Target, a MoaD/ThiS family protein from Candidatus Verstraetearchaeota: MKVRVKYMAVLRGLSKDPEKDVDFNGSTLAELVDFLRGAEAEPLKSRMFGEGDKMRPDIVVFINDSDSMLTGGMASPLKEGDEIVFLPSVHGG

Starting nanobody, numbered sequentially along its chain: QVQLQESGGGLVQAGGSLRLSCAASGSTLTDYMTTWYRQAPGKQREWVATMITEEELAYASSVEGRFTLSRDNAKNTVYLQMNSLKPEDTAVYYCNLRDIYVMYWGQGTQVTVSS

The target site combines strand residues V60, F62, V85, L87 and P88 with helical M69 and L70. Around them lie loops carrying M8 and A9, P57 and D58, D65 to D67, and S89 to H91. All structures here are modelled, so read every effect on binding as a prediction, not a measurement.

Each variant makes replacements in the parent, the best nanobody so far, and is compared with it.

## Variant 1: T53D+A58L

Problem: In the binder's CDR2, T53 has no steady target contact, and A58 grazes the target's M8 and L87. What does T53D+A58L do?

Solution: The variant is predicted to bind far worse and is dropped. It has no reliable pose, so contacts cannot explain the loss.

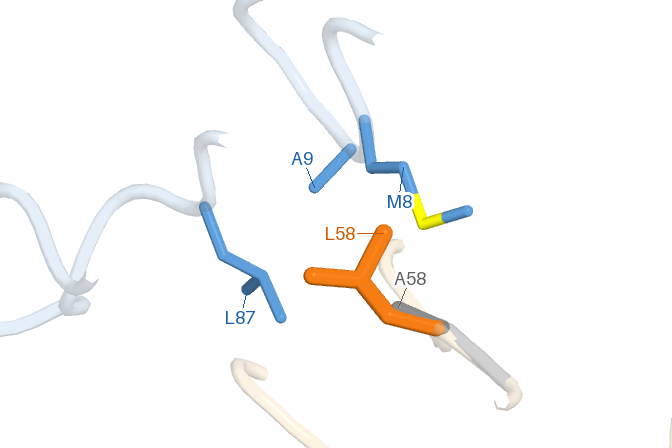
A58L, with the variant laid onto the parent's pose near M8, A9 and L87, shows the old side chain in gray, the new in orange and target residues in blue. These views use one predicted model apiece and draw its polar contacts as dashes; the text goes by what most predictions agree on, which may be fewer bonds.

## Variant 2: A58L

Problem: How does A58L fare alone, enlarging the alanine beside the target's M8 and L87?

Solution: It is predicted to diminish binding sharply, so the parent stays. Again the pose is uncertain. Leucine may be hard to accommodate in this parent.

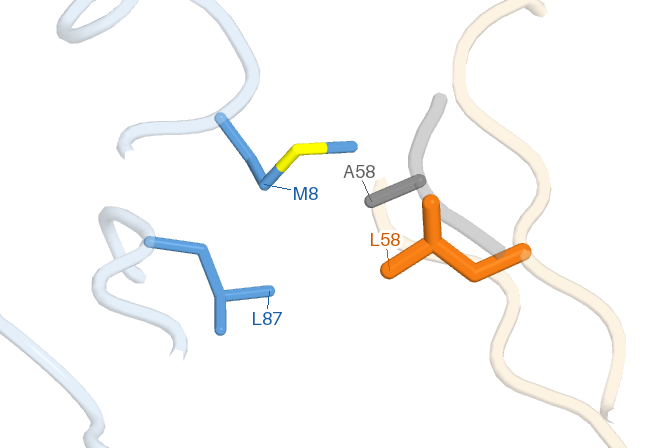
A58L is shown with the target's M8 and L87.

## Variant 3: I52N

Problem: I52 in CDR2 rests against the target's L87 and P88. What happens when I52N makes it polar?

Solution: Predicted binding is about the same, and the parent is kept. N52 hydrogen bonds to the backbone of P88 and touches S89, while binder T53 gains a backbone hydrogen bond with S89. These polar contacts may offset the lost hydrophobic packing.

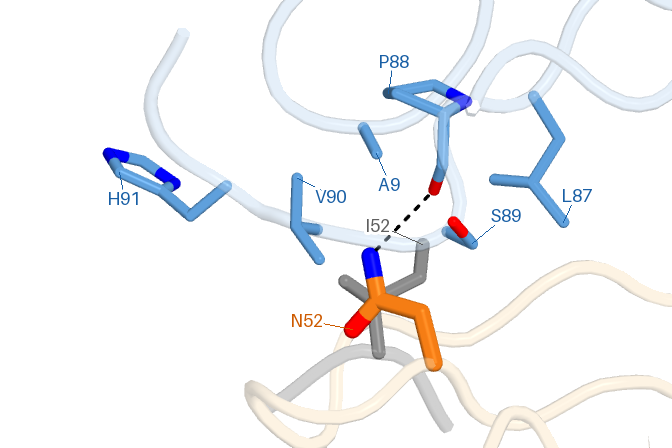
I52N is shown with the target's L87, P88 and S89.

## Variant 4: R98Q+I100W+Y101V

Problem: In CDR3, R98 touches the target's V60 and forms a salt bridge with D67. I100 meets P57, D58 and H91, and Y101 also meets H91. What follows from R98Q+I100W+Y101V?

Solution: The modelled interaction gets much weaker, and the variant is discarded. No dependable pose emerges. Losing arginine's charge could matter, but the replacements cannot be judged separately.

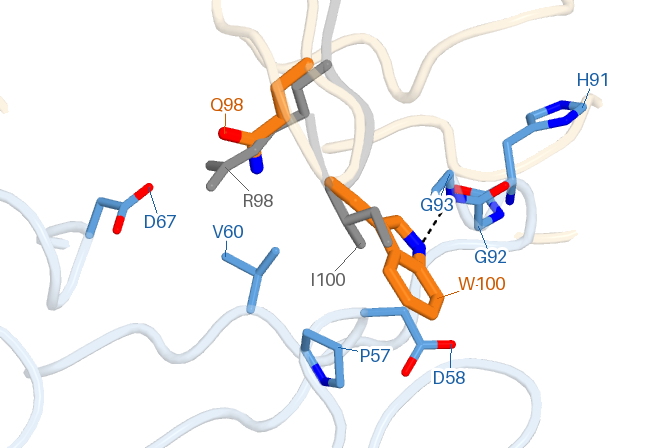
I100W and R98Q are shown with the target's P57, D58, V60, D67 and H91.

## Variant 5: I52N+E56D

Problem: In CDR2, I52 lies on the target's L87 and P88, and E56 on A9. How does I52N+E56D compare with the parent?

Solution: This pair is predicted to bind far better and becomes the parent. N52 again bonds to the P88 backbone, and D56 still touches A9. Since I52N alone was neutral, E56D makes the difference when N52 is present. The contacts do not reveal why the shorter acid helps.

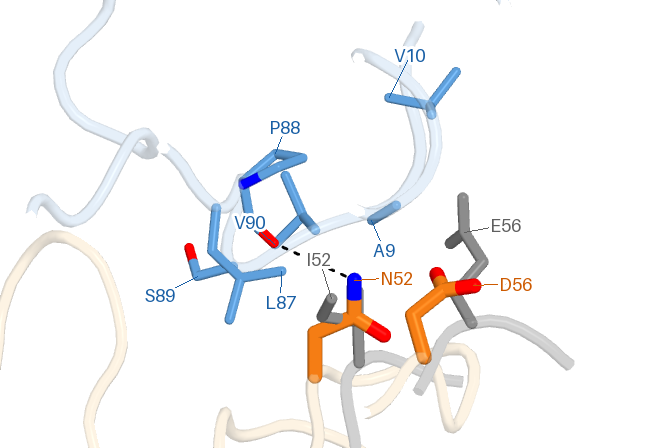
I52N and E56D are shown with the target's A9, L87, P88 and S89.

## Variant 6: I100G

Problem: I100 in CDR3 now leans on the target's P57 and D58. What is the effect of removing its side chain with I100G?

Solution: The modelled interface deteriorates greatly, so I100 stays. Glycine makes no steady contact, and in this parent nothing appears to compensate for the lost packing.

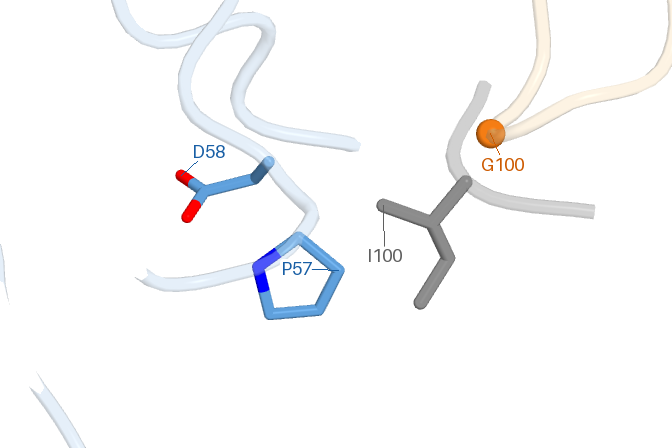
I100G is shown with the target's P57 and D58.

## Variant 7: R98Y

Problem: The binder's R98 touches the target's V60 and M69 and pairs with D67. How does an aromatic ring serve here, in R98Y?

Solution: The replacement is computed to be strongly unfavorable and is not kept. Y98 contacts V60 and S89, but a neutral ring cannot form the salt bridge with D67, which probably explains much of the loss.

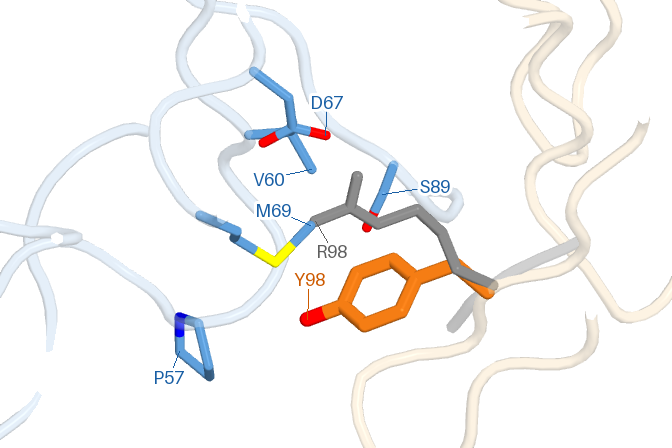
R98Y is shown with the target's V60, D67, M69 and S89.

## Variant 8: T53D+I100G+M103Q

Problem: Binder T53 hydrogen bonds to the target's S89 backbone. In CDR3, I100 touches P57 and D58, and M103 touches M69. What does T53D+I100G+M103Q bring?

Solution: It is predicted to bind much worse, leaving the parent in place. D53 reaches V90 and bonds to the H91 backbone, but neither G100 nor Q103 holds a steady contact. The lost CDR3 packing may outweigh anything gained.

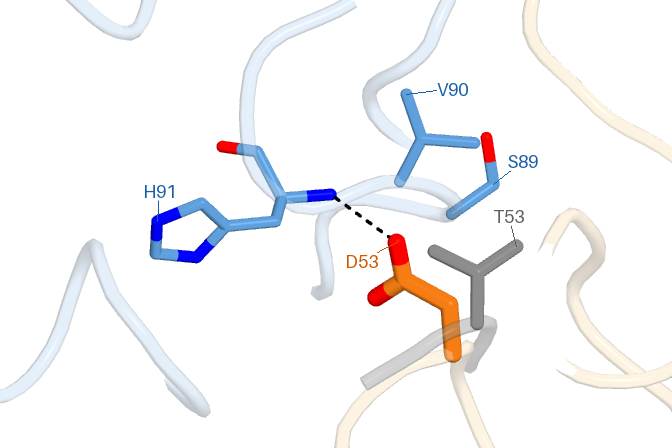
T53D is shown with the target's S89, V90 and H91.

## Variant 9: M33L

Problem: M33 in CDR1 sits against the target's V60, L87 and S89. Does M33L change anything?

Solution: The modelled interaction is essentially unchanged, and M33 is retained. Leucine keeps V60 and S89 but lets go of L87, suggesting that either hydrophobic side chain serves here.

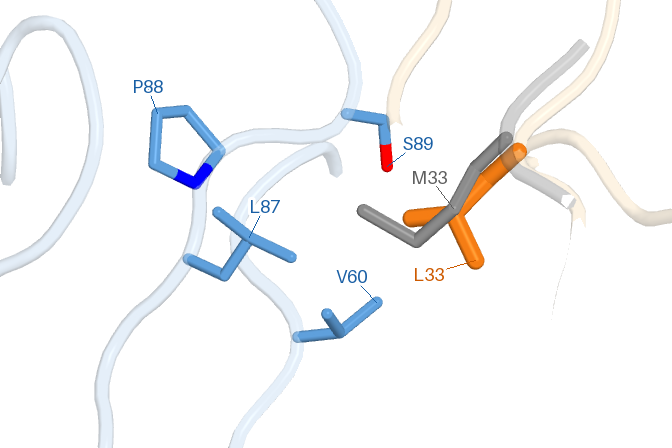
M33L is shown with the target's V60, L87 and S89.

## Variant 10: T53Y+L57G

Problem: In CDR2, T53 bonds to the target's S89 backbone, while L57 only brushes M8. What comes of T53Y+L57G?

Solution: The pair is predicted to diminish binding greatly and is set aside. With no trustworthy pose, the cause is open: tyrosine might crowd the target's loop, or glycine might loosen CDR2.

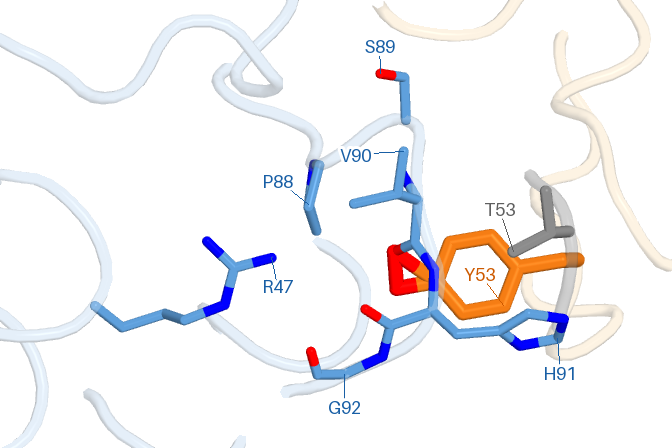
T53Y is shown with the target's S89, V90 and H91.

## Variant 11: A58L

Problem: Binder A58 still grazes the target's M8 and L87. How does A58L behave now that the parent carries N52 and D56?

Solution: The variant is predicted to bind worse, so alanine stays. L58 reaches F62, and binder S61 gains hydrogen bonds to D65. However, binder W47 loses its backbone bond with D65, and T50 leaves L87. Leucine seems to force a rearrangement that does not pay in this parent.

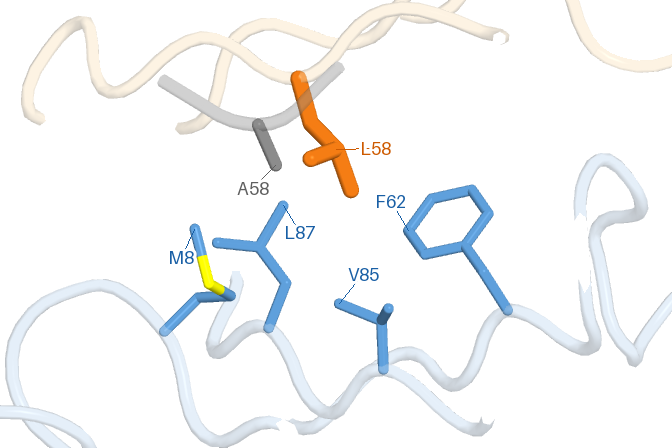
A58L is shown with the target's M8, F62, V85 and L87.

## Variant 12: E54G

Problem: E54 in CDR2 has no steady contact with the target. What happens with E54G?

Solution: Predicted binding holds about level, and the parent remains. G54 only skims the target's H91, so little seems to be gained or lost.

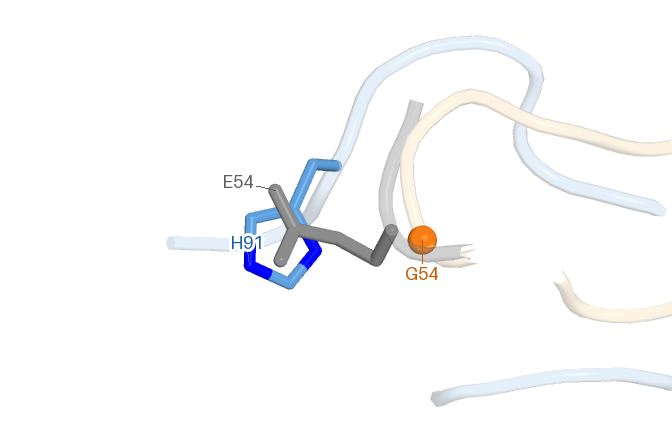
E54G is shown with the target's H91.

## Variant 13: T53D+A58L+I100G

Problem: Binder T53 bonds to the target's S89 backbone, A58 grazes M8 and L87, and I100 rests on P57 and D58. What does T53D+A58L+I100G do?

Solution: The modelled interface improves, and this becomes the parent. D53 keeps the backbone bond with S89, touches V90 and bonds to the H91 backbone. L58 nestles against M8, F62 and L87, while G100 makes only glancing contact.

A58L and I100G were each unfavorable alone in the same parent, so the gain depends on context. Perhaps a smaller CDR3 residue lets the binder settle where L58 fits, but no single replacement can take the credit.

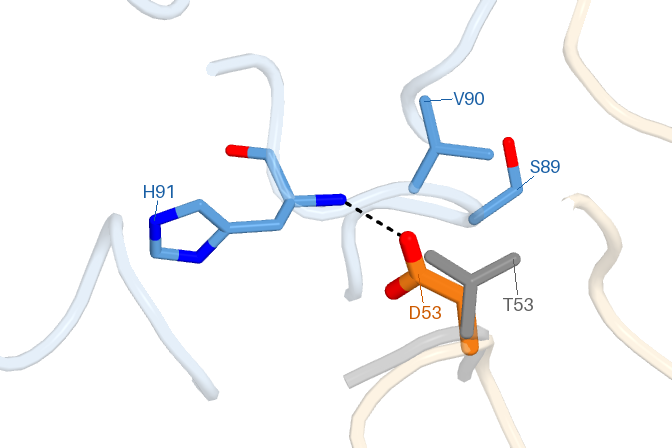
T53D is shown with the target's S89, V90 and H91.

## Variant 14: L57F+G100V

Problem: Binder L57 brushes the target's M8, and G100 skims P57, D58 and S89. How does enlarging both, with L57F+G100V, turn out?

Solution: The modelled interaction gets far weaker, and neither replacement is kept. F57 finds no steady contact. V100 touches P57 and D58, but binder Y101 loses its hold on P57, so valine may displace its neighbor. Either replacement could be responsible.

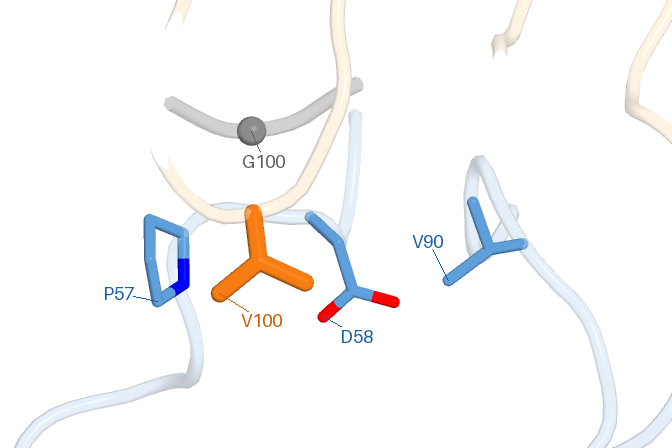
G100V is shown with the target's P57, D58 and V90.

## Variant 15: E54G

Problem: In the current parent, binder E54 lies against the target's H91. What does E54G do here?

Solution: It is predicted to boost binding and is carried forward. G54 barely meets V90, but its neighbors shift. N52 trades S89 for L87, and D53 exchanges its backbone bond with S89 for a hydrogen bond to the V90 backbone. Glycine may give the loop freedom that becomes useful once D53 is next door.

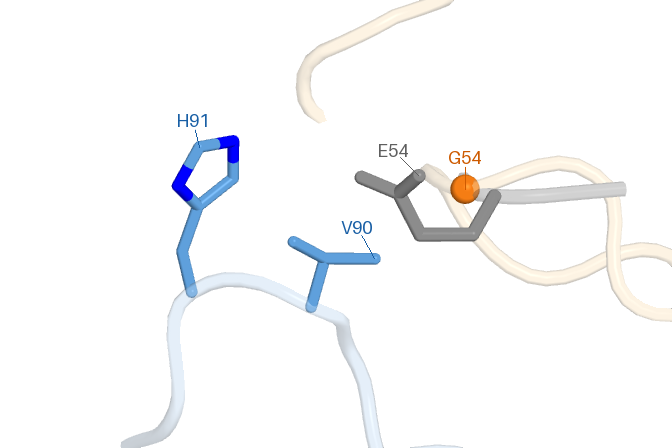
E54G is shown with the target's V90 and H91.

## Variant 16: G100F

Problem: Binder G100 is in faint contact with the target's P57 and D58. What is the effect of adding a ring with G100F?

Solution: The replacement is computed to be unfavorable, so glycine stays. F100 touches P57, D58, G92 and G93, yet the added contact brings no benefit. Bulk here may suit this parent's pose poorly.

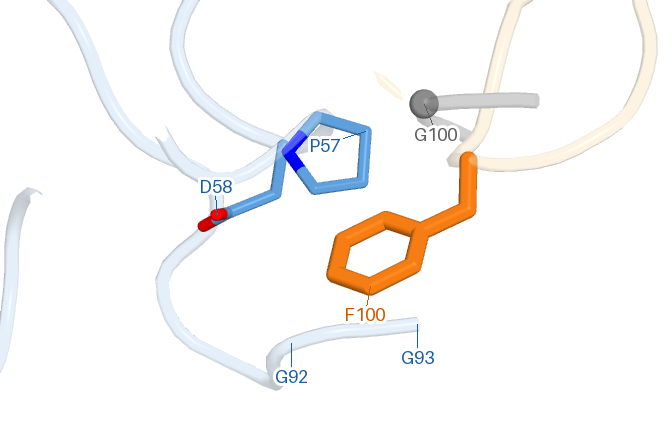
G100F is shown with the target's P57, D58, G92 and G93.

## Variant 17: D53S+G100A+Y101R

Problem: Binder D53 touches the target's S89 and V90 and bonds to the V90 backbone. G100 skims P57 and D58, and Y101 rests on P57. How does D53S+G100A+Y101R fare?

Solution: The modelled interface deteriorates, and the parent stands. S53 bonds backbone to backbone with S89, A100 touches P57 and D58, and R101 has no steady partner. Losing the V90 bond and the tyrosine packing may both contribute.

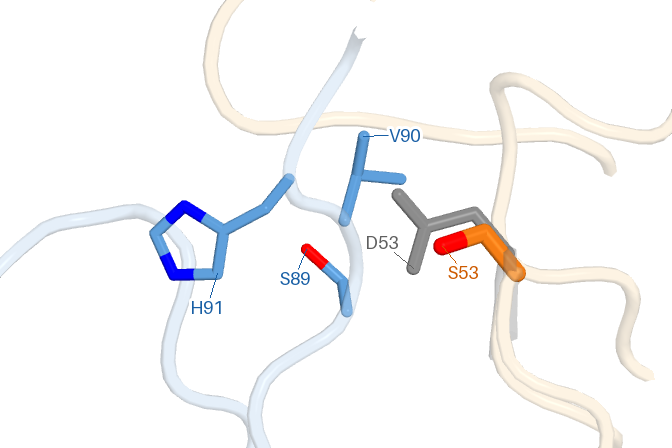
D53S is shown with the target's S89, V90 and H91.

## Variant 18: D53E+R98Y+Y101L

Problem: Binder D53 holds the target's S89 and V90, R98 touches V60 and pairs with D67, and Y101 lies on P57. What results from D53E+R98Y+Y101L?

Solution: This variant is predicted to bind worse and is dropped. E53 touches S89 and H91 but lacks the V90 bond. Y98 keeps V60 and bonds to the P57 backbone, while L101 makes no steady contact. The missing salt bridge is a likely contributor, as in variant 7.

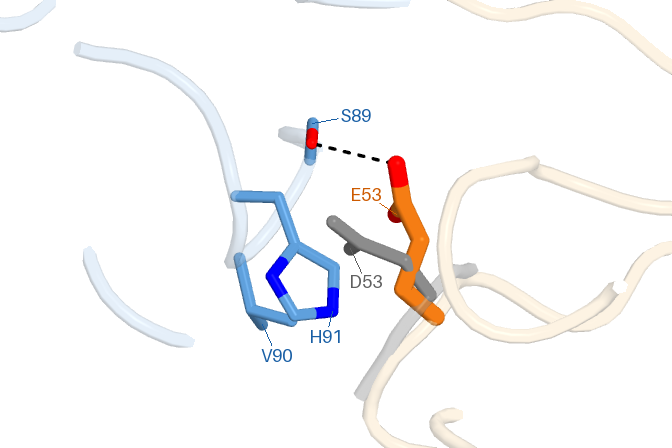
D53E is shown with the target's S89, V90 and H91.

## The resulting design

The best design is variant 15, carrying I52N+T53D+E54G+E56D+A58L+I100G. It is predicted to bind far better than the starting nanobody, with a confidently modelled interface.

Final sequence: QVQLQESGGGLVQAGGSLRLSCAASGSTLTDYMTTWYRQAPGKQREWVATMNDGEDLLYASSVEGRFTLSRDNAKNTVYLQMNSLKPEDTAVYYCNLRDGYVMYWGQGTQVTVSS

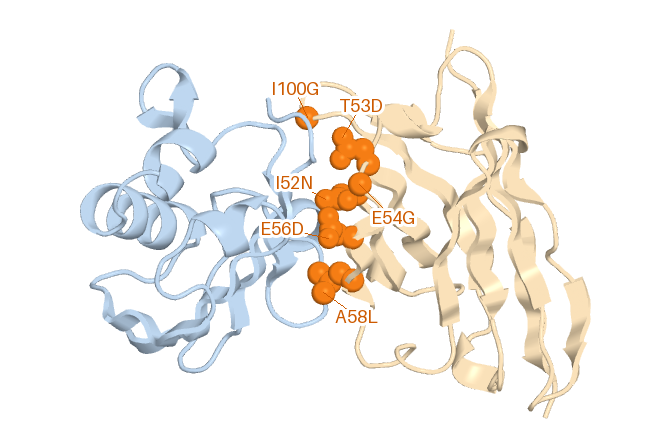
The final complex shows the target in pale blue and the binder in pale orange, with side chains that differ from the start as orange spheres.

## What this target wants

The predictions favor hydrophobic cover over the target's strands and helix. Binder M33 covers V60 and L87, and leucine did about as well when tried there. W47, T50 and L58 meet F62, with L58 also reaching M8, while Y37, M103 and W105 gather on M69. Several of these are framework residues whose roles are inferred from contacts alone.

The target's acidic loop calls for polar partners. R98 supplies a positive charge for D67, Y37 hydrogen bonds to the same aspartate, and S61 bonds to D65. Elsewhere in CDR2 and its target patch, short side chains are favored: N52 and D53 bond to the backbone of P88 and V90, flexible G54 follows them, and D56 sits by A9.

The predictions argue against giving up R98, or Y101 with its packing on P57, although Y101 was only replaced alongside other residues. They also discourage restoring bulk at binder position 100 in the final design. Above all, L58 and G100 are favored only as a set with D53, so avoid transferring either alone.